# Maturing a nanobody against a DeoR-type bacterial protein, one mutant at a time

The target is the HTH deoR-type domain-containing protein, from Bacteria.

Target sequence: MPQSNSLKIDSRRNKILEILYRDGQVRVSQLSELLGATVVTIRNDLNELEKRGYLERVQGGAKQSSKNYHNLFFERCKQENESLKKGIAIATANLIKDGETIFINSGTTTYFTAIQLKQHRNLNIVTNSIYCAMELGDVPAFRVKLLGGDINNQYLFLYGHDCLEQLKRYRADKTILSVSGISCSKTGITTYHPEEAAMDRLMMERSKQTIVVADSTKFGHEGFYHVSQLDNIDMLVTNSNVDKQAAAELDNYGVEVVLC

Starting nanobody: QVQLQESGGGLVQAGGSLRLSCAKSGRKVKINTMGWFRQAPGKEREFVAAIYLLTGRTNYADSVKGRFTILRDKGMNTAYLQMNSLEPEDTAVYYCAAGGVDVDDYDEYKFWGQGTQVTVSS

Here is the predicted structure of the unmutated complex.
Amino acid sequence: MPQSNSLKIDSRRNKILEILYRDGQVRVSQLSELLGATVVTIRNDLNELEKRGYLERVQGGAKQSSKNYHNLFFERCKQENESLKKGIAIATANLIKDGETIFINSGTTTYFTAIQLKQHRNLNIVTNSIYCAMELGDVPAFRVKLLGGDINNQYLFLYGHDCLEQLKRYRADKTILSVSGISCSKTGITTYHPEEAAMDRLMMERSKQTIVVADSTKFGHEGFYHVSQLDNIDMLVTNSNVDKQAAAELDNYGVEVVLC
Amino acid sequence: QVQLQESGGGLVQAGGSLRLSCAKSGRKVKINTMGWFRQAPGKEREFVAAIYLLTGRTNYADSVKGRFTILRDKGMNTAYLQMNSLEPEDTAVYYCAAGGVDVDDYDEYKFWGQGTQVTVSS
């Protein structure tokens, strides 16, 4: 929801925004009946909320503002293969030891992994993911650094020269990477974003061990930008229904495969 | 195991040049870095130069900056140290090293070569 200088919106208007977020669109007549307010009152509420930037008026109602598009995109990505990603997250968190320094990149699988890392104590986290930083930043025993730079507005990761310069000053015991594709060919791991590839490569360079987290749907896909060949990766955590031949081929590159 | 083999050492007059090579062989193991250290008689081993194999970033000790260049081949199996404008103070055994994260800390490196002698006469 967009923020205004007002710290409070009355309870009826807050309820309108809750329904709007849930349903994507609301009708004046529906809200009038549900909230027990007149059509005139509901129209005034919707007009005031539009004036403050919280919604967009349409004939007979309102819809979510197009300025909130990027938040809905990440939420849809979280839902794709969610149970696989959660299983991978649990298995990956079991590989981490209390007190370690961890680099975490951006992605929904790394996001679920960040949630599972809360089971540990005294982790030092360095990330370029706004979502991971939000999840981990209030854990009292953790020290979290969010690398600062330009923001990719669809995936909410930070990148660019300033991010890369900051990252050079850190080292980690382990890097946890989400990727767009994994190939058992010479292509290795890939991403759709060149800015992400540069950040990923530097995280790998500055850590002792690289762990890739990816569900089986990432196998055989090749993104537009290469991150690294497979022989630069120490471990892959993936779901157990991955092709067994593909898993065996990863061992030839020195990649330890963890099935969950 | 990874094995490192240095070559290219020898005797050279001050102002001359040498090129050291370090060939990596053996088991495929993740190697982030290759670097060079040197040890003069009676002195501790000191950092000379290193290269990160994935990114190509380089680091040099201040004493060799501008005179030495570290290079890697495309196969990432060989690192080279081009040493120009050599001085008698560069006389040392030069060691190839691999596997460090903080490249100027010799305790970080997992694998070491046997060393090659470089002698610079005045």

Every structure and every binding outcome below is computed; no laboratory affinity measurement stands behind any of them.

## 1. Isoleucine in place of Leu54 and of Val101

The first mutant carries isoleucine in place of Leu54 (CDR2) and isoleucine in place of Val101 (CDR3). It is predicted to bind better than the starting design, and it becomes the incumbent. Leu54 lies against the target's Arg201, Met204 and Ser228; Ile54 keeps the first two and trades Ser228 for Asn232. Val101 touches the target's Arg171, Arg206 and Lys208, and its backbone hydrogen-bonds to Arg206. Ile101 keeps all of this and also reaches Ser207. The slightly larger side chain at 101 probably helps fill that site, though the two mutations are not separated. Elsewhere, the binder's Tyr52 loses a hydrogen bond to Arg206.

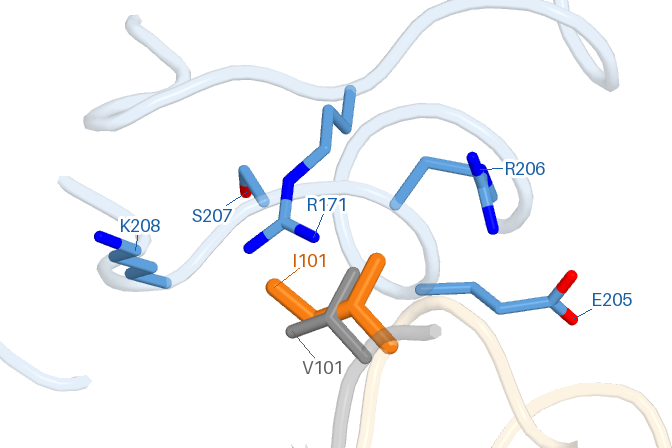
Isoleucine in place of Val101, with the old side chain in gray, the new one in orange and the target's Arg171, Glu205, Arg206, Ser207 and Lys208 in blue. In every panel, a dashed line is a polar contact in that particular model; the description keeps to bonds found in a majority of the models.

## 2. Tyrosine in place of Asn32 and of Glu108

This mutant puts tyrosine in place of Asn32 (CDR1) and tyrosine in place of Glu108 (CDR3). Predicted affinity decreases sharply, and the incumbent stays. In the incumbent, Asn32 hydrogen-bonds to the backbone of the target's Glu205 and Ser207, while Glu108 forms a salt bridge with Arg171. The model finds no reliable placement for either tyrosine. Replacing Glu108 removes a negative charge that pairs with Arg171, a likely part of the loss, but the pair cannot be split.

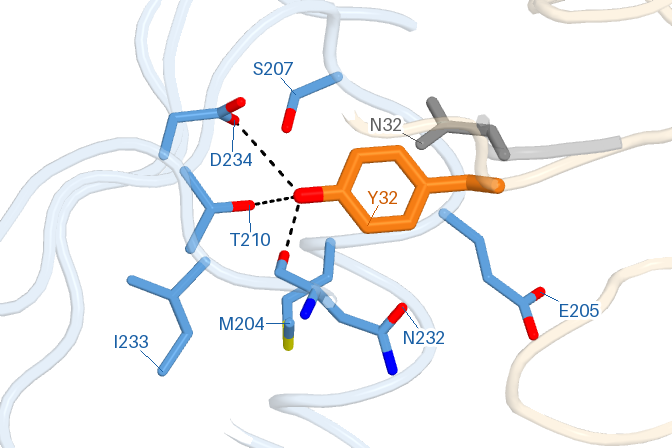
Tyrosine in place of Asn32, near the target's Met204, Glu205, Ser207, Thr210, Asn232, Ile233 and Asp234.

## 3. Arginine in place of Ile54, leucine in place of Ile101

Here arginine stands in place of Ile54 and leucine in place of Ile101. The modelled interaction gets much weaker, so the incumbent is kept. Ile54 rests on the target's Arg201, Met204 and Asn232; Ile101 covers Arg171, Arg206, Ser207 and Lys208. Neither replacement settles into a trustworthy position. A plausible reason is that Arg54 brings positive charge towards the target's own Arg201. Leucine is a far milder change, but its share remains unknown.

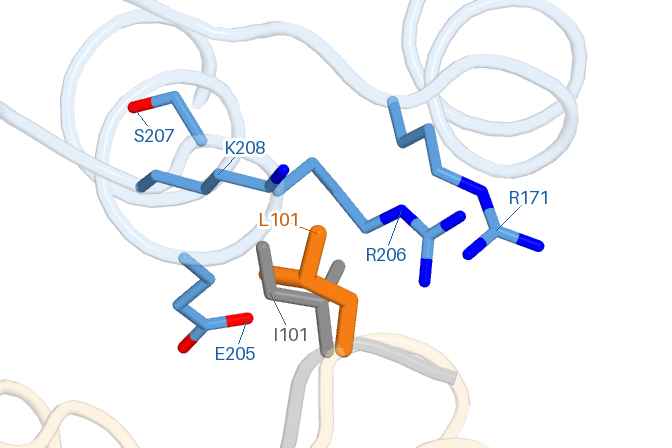
Leucine in place of Ile101, beside the target's Arg171, Glu205, Arg206, Ser207 and Lys208.

## 4. Methionine in place of Lys28, glycine in place of Ile101

The next mutant has methionine in place of Lys28 (CDR1) and glycine in place of Ile101. It is predicted to bind worse, and the incumbent remains. Lys28 makes a salt bridge with the target's Asp231 and touches Tyr253; uncharged Met28 keeps only the tyrosine. Gly101, with no side chain to offer, is left with a faint contact to Arg171 and loses the backbone hydrogen bond to Arg206. Thr55 gains some contact with Glu205, which evidently does not compensate. Both mutations cost contacts, so either or both may be responsible.

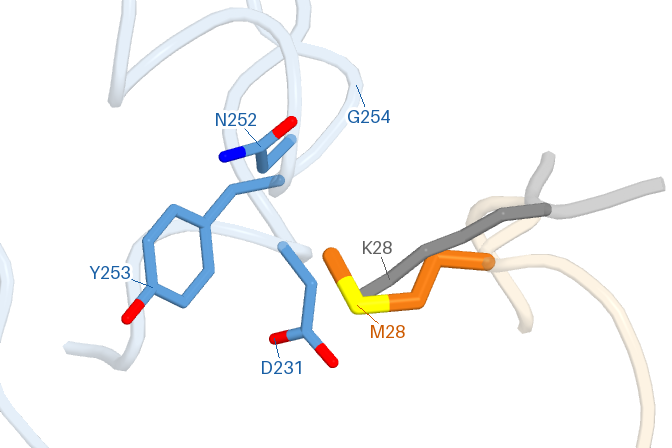
Methionine in place of Lys28, with the target's Asp231, Asn252, Tyr253 and Gly254.

## 5. Tyrosine in place of Lys30, lysine in place of Asn32

Two CDR1 neighbors change together: tyrosine in place of Lys30 and lysine in place of Asn32. The result is a predicted loss, and the incumbent holds. Lys30 hydrogen-bonds to the target's Thr210, rests on Asn232 and forms a salt bridge with Asp234; Tyr30 retains only a slight touch on Asp234. Lys32 gives up the backbone hydrogen bonds to Glu205 and Ser207 for one to the backbone of Met204. The missing positive charge opposite Asp234 probably matters, although Lys32 may contribute.

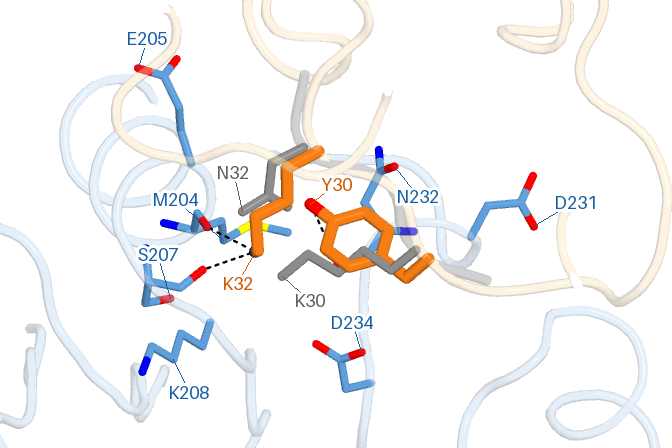
Tyrosine in place of Lys30 and lysine in place of Asn32, near the target's Met204, Glu205, Ser207, Lys208, Asp231, Asn232 and Asp234.

## 6. Phenylalanine in place of Asn32, tyrosine in place of Asp102

This mutant combines phenylalanine in place of Asn32 with tyrosine in place of Asp102 (CDR3). The pair is predicted to impair binding severely, leaving the incumbent unchanged. Asn32 holds the backbone of the target's Glu205 and Ser207, and Asp102 forms salt bridges with both Arg171 and Arg206. No dependable pose emerges for the new side chains. Phe32 cannot form side-chain hydrogen bonds and Tyr102 lacks the negative charge, so both are reasonable suspects.

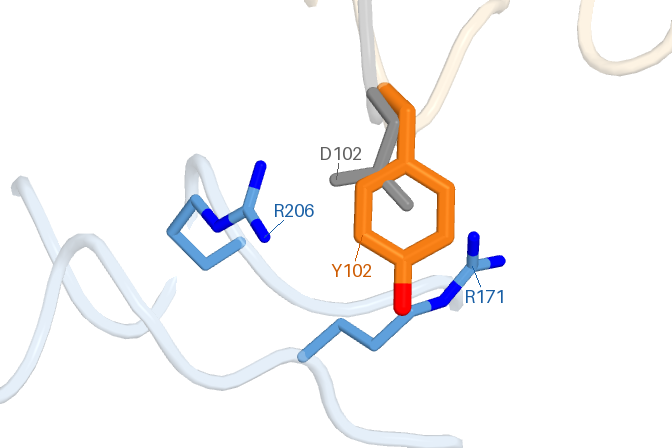
Tyrosine in place of Asp102, laid onto the earlier design's pose beside the target's Arg171 and Arg206.

## 7. Histidine in place of Tyr52, glycine in place of Asp102

Now histidine takes the place of Tyr52 (CDR2) and glycine that of Asp102. Predicted affinity again decreases by a large margin; the incumbent stands. Tyr52 lies against the target's Glu205, and Asp102 pairs with Arg171 and Arg206. Neither His52 nor Gly102 is placed with confidence. Glycine has no charge to answer the two arginines, which likely hurts, while the effect of His52 stays hidden.

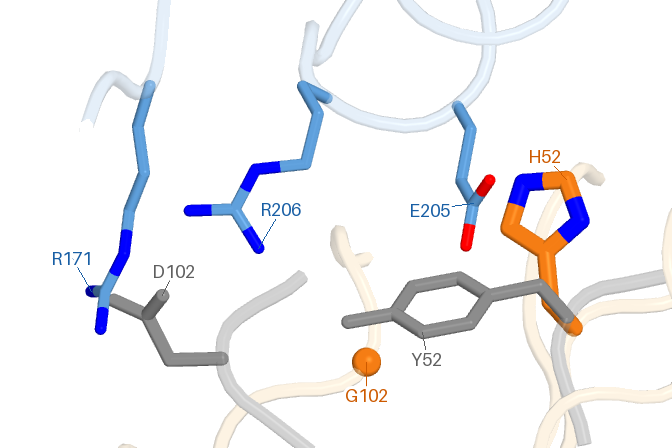
Histidine in place of Tyr52 and glycine in place of Asp102, with the target's Arg171, Glu205 and Arg206.

## 8. Serine in place of Ile54 and of Asp102

Serine replaces both Ile54 and Asp102 in this mutant. It is predicted to bind far worse than the incumbent, which is retained. Ile54 contributes contact with the target's Arg201, Met204 and Asn232, and Asp102 its two salt bridges. The model cannot place either serine reliably. Ser54 is smaller and more polar, and Ser102 is uncharged; each probably gives something up, in proportions that cannot be told.

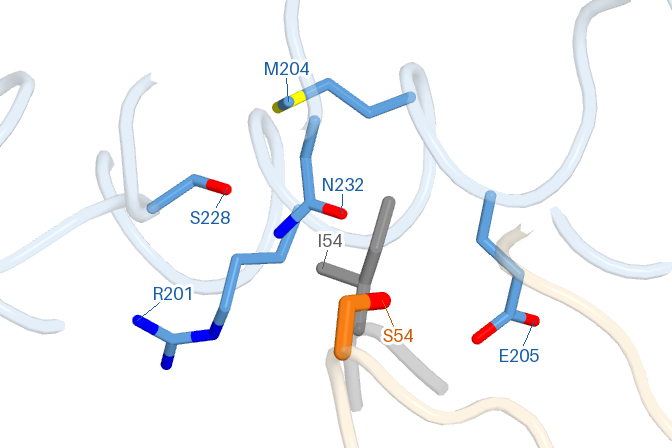
Serine in place of Ile54, laid onto the earlier design's pose near the target's Arg201, Met204, Glu205, Ser228 and Asn232.

## 9. Arginine in place of Lys30, histidine in place of Asn32

This CDR1 pair is arginine in place of Lys30 and histidine in place of Asn32. The modelled interaction gets stronger, and the mutant becomes the incumbent. Arg30 keeps everything Lys30 has with the target's Thr210, Asn232 and Asp234, and adds a hydrogen bond to the backbone of Met204. His32 gives up the bond to the backbone of Glu205 but keeps the one to Ser207, and now touches Glu205 and Lys208. Retaining the positive charge opposite Asp234 probably helps, though the gain belongs to the pair. Thr55 also gains contact with Glu205, while Ile101 loses Ser207.

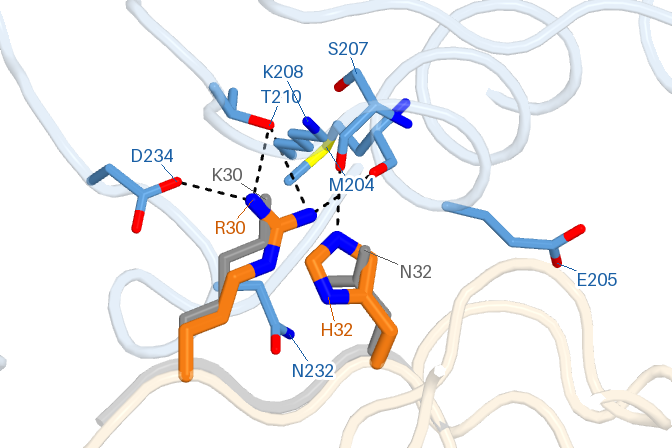
Arginine in place of Lys30 and histidine in place of Asn32, near the target's Met204, Glu205, Ser207, Lys208, Thr210, Asn232 and Asp234.

## 10. Glutamate in place of Asp104, glycine in place of Asp107

Both mutations fall in CDR3: glutamate in place of Asp104 and glycine in place of Asp107. The mutant is predicted to bind worse, so the incumbent stays. None of these residues, old or new, has a steady contact with the target. The changes appear elsewhere: Arg30 loses its hydrogen bonds to Thr210 and the backbone of Met204 while gaining contact with Ile233 and Asp234, and His32 loses Glu205. How the CDR3 mutations would cause this is not evident from the contacts.

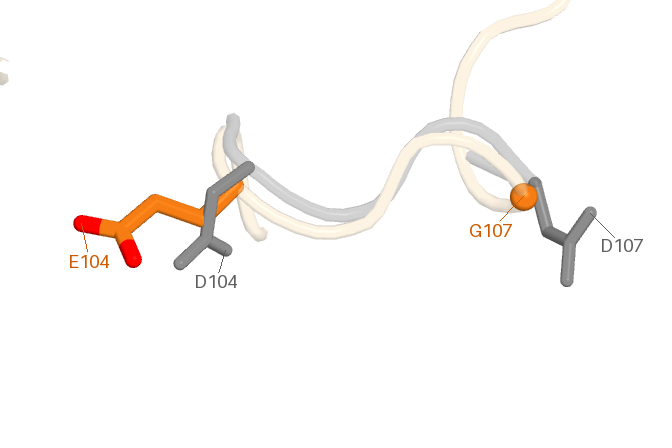
Glutamate in place of Asp104 and glycine in place of Asp107, where no target residue is close enough to be drawn.

## 11. Alanine in place of Thr33, glycine in place of Asp107

Glycine in place of Asp107 returns, this time with alanine in place of Thr33 (CDR1). Predicted affinity increases greatly, and this mutant becomes the incumbent. Again, neither position touches the target steadily before or after. Ile101 regains Ser207, but Arg30 loses its hydrogen bond to Thr210, so the contacts do not account for so large a gain. The credit belongs to the combination.

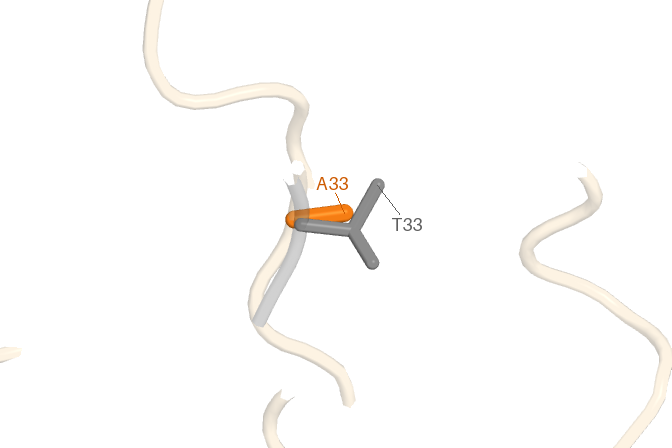
Alanine in place of Thr33, a position with no target residue close enough to be drawn.

## 12. Arginine in place of Lys28, methionine in place of Tyr52

This mutant has arginine in place of Lys28 and methionine in place of Tyr52. It comes out as a predicted loss, and the incumbent is kept. Arg28 preserves the salt bridge with the target's Asp231 and adds a hydrogen bond to the backbone of Asn252 and contact with Tyr253. Met52 still touches Glu205. On contacts alone the mutant looks no poorer, so the result goes unexplained; the loss of an aromatic ring at 52 is one possibility.

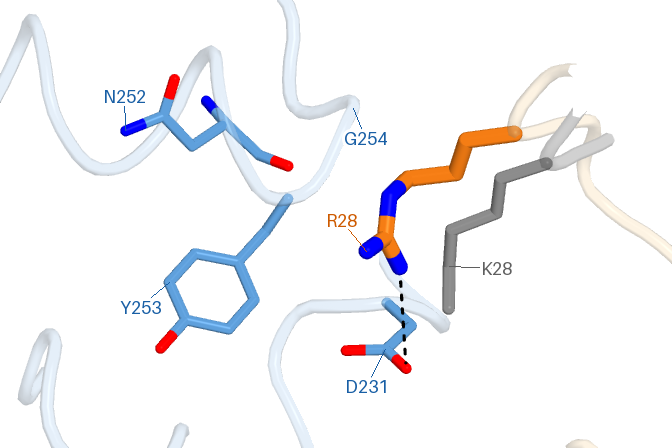
Arginine in place of Lys28, with the target's Asp231, Asn252, Tyr253 and Gly254.

## 13. Isoleucine in place of Thr55, tyrosine in place of Asp102

Isoleucine in place of Thr55 (CDR2) joins tyrosine in place of Asp102. Binding is predicted to be much worse, and the incumbent is unchanged. Thr55 hydrogen-bonds to the target's Glu205 and touches Arg201; Asp102 pairs with Arg171 and Arg206. Neither new side chain finds a credible position. Ile55 cannot replace the hydrogen bond and Tyr102 cannot replace the charge, so both may contribute.

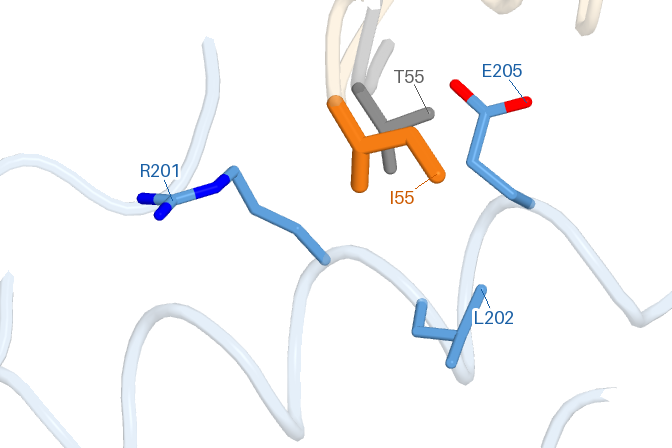
Isoleucine in place of Thr55, near the target's Arg201, Leu202 and Glu205.

## 14. Tyrosine in place of His32, leucine in place of Arg57

The mutant here carries tyrosine in place of His32 and leucine in place of Arg57 (CDR2). Predicted affinity drops steeply, and the incumbent stays. His32 touches the target's Glu205 and Lys208 and hydrogen-bonds to the backbone of Ser207. Arg57 forms a salt bridge with Glu205 and lies against Leu202 and Lys168, despite sharing the latter's charge. Both replacements lack a confident pose. Leu57 cannot pair with Glu205, a probable cost, but Tyr32 may matter as much.

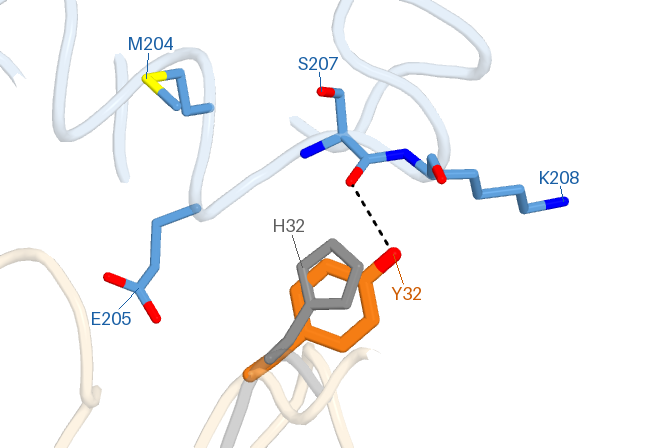
Tyrosine in place of His32, beside the target's Met204, Glu205, Ser207 and Lys208.

## The overall best

The best design is the mutant with alanine at 33 and glycine at 107, which also carries Arg30, His32, Ile54 and Ile101. It is predicted to bind far better than the starting nanobody.

Final nanobody: QVQLQESGGGLVQAGGSLRLSCAKSGRKVRIHAMGWFRQAPGKEREFVAAIYLITGRTNYADSVKGRFTILRDKGMNTAYLQMNSLEPEDTAVYYCAAGGIDVDDYGEYKFWGQGTQVTVSS

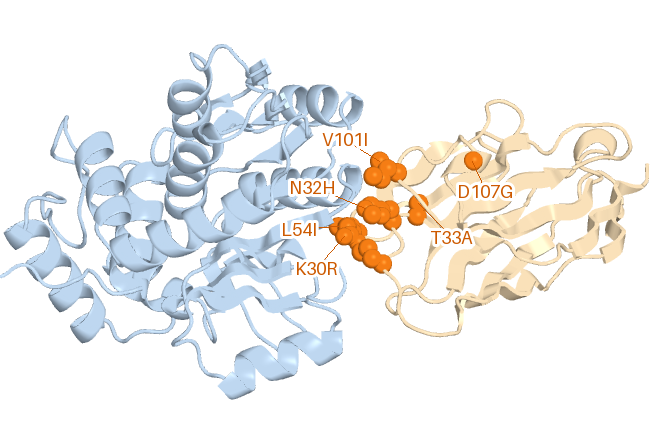
The whole modelled complex, with the target in pale blue, the binder in pale orange and the side chains that differ from the start as orange spheres.

## What this target wants from a binder

The predictions favor matching charge first. Asp102 and Glu108 face the target's Arg171, with Asp102 also meeting Arg206; every mutant that removes either acid does much worse, though always alongside a second mutation. Positive side chains suit positions 28, 30 and 57, opposite Asp231, Asp234 and Glu205. Arginine at 30 appears in a winning pair, whereas arginine at 28 appears in a losing one, so lysine is the safer choice there.

Positions 54 and 101 favor isoleucine. Arginine or serine at 54, and glycine or leucine at 101, occur only in losing pairs. Position 32 favors a modest polar side chain, asparagine or better histidine; tyrosine, phenylalanine and lysine all coincide with losses. Keeping Tyr52 and Thr55 against Glu205 is also the cautious course.

Finally, residues away from the interface can matter. Glycine at 107 accompanies a loss beside Glu104 and a large gain beside Ala33, so its value is best judged in combination.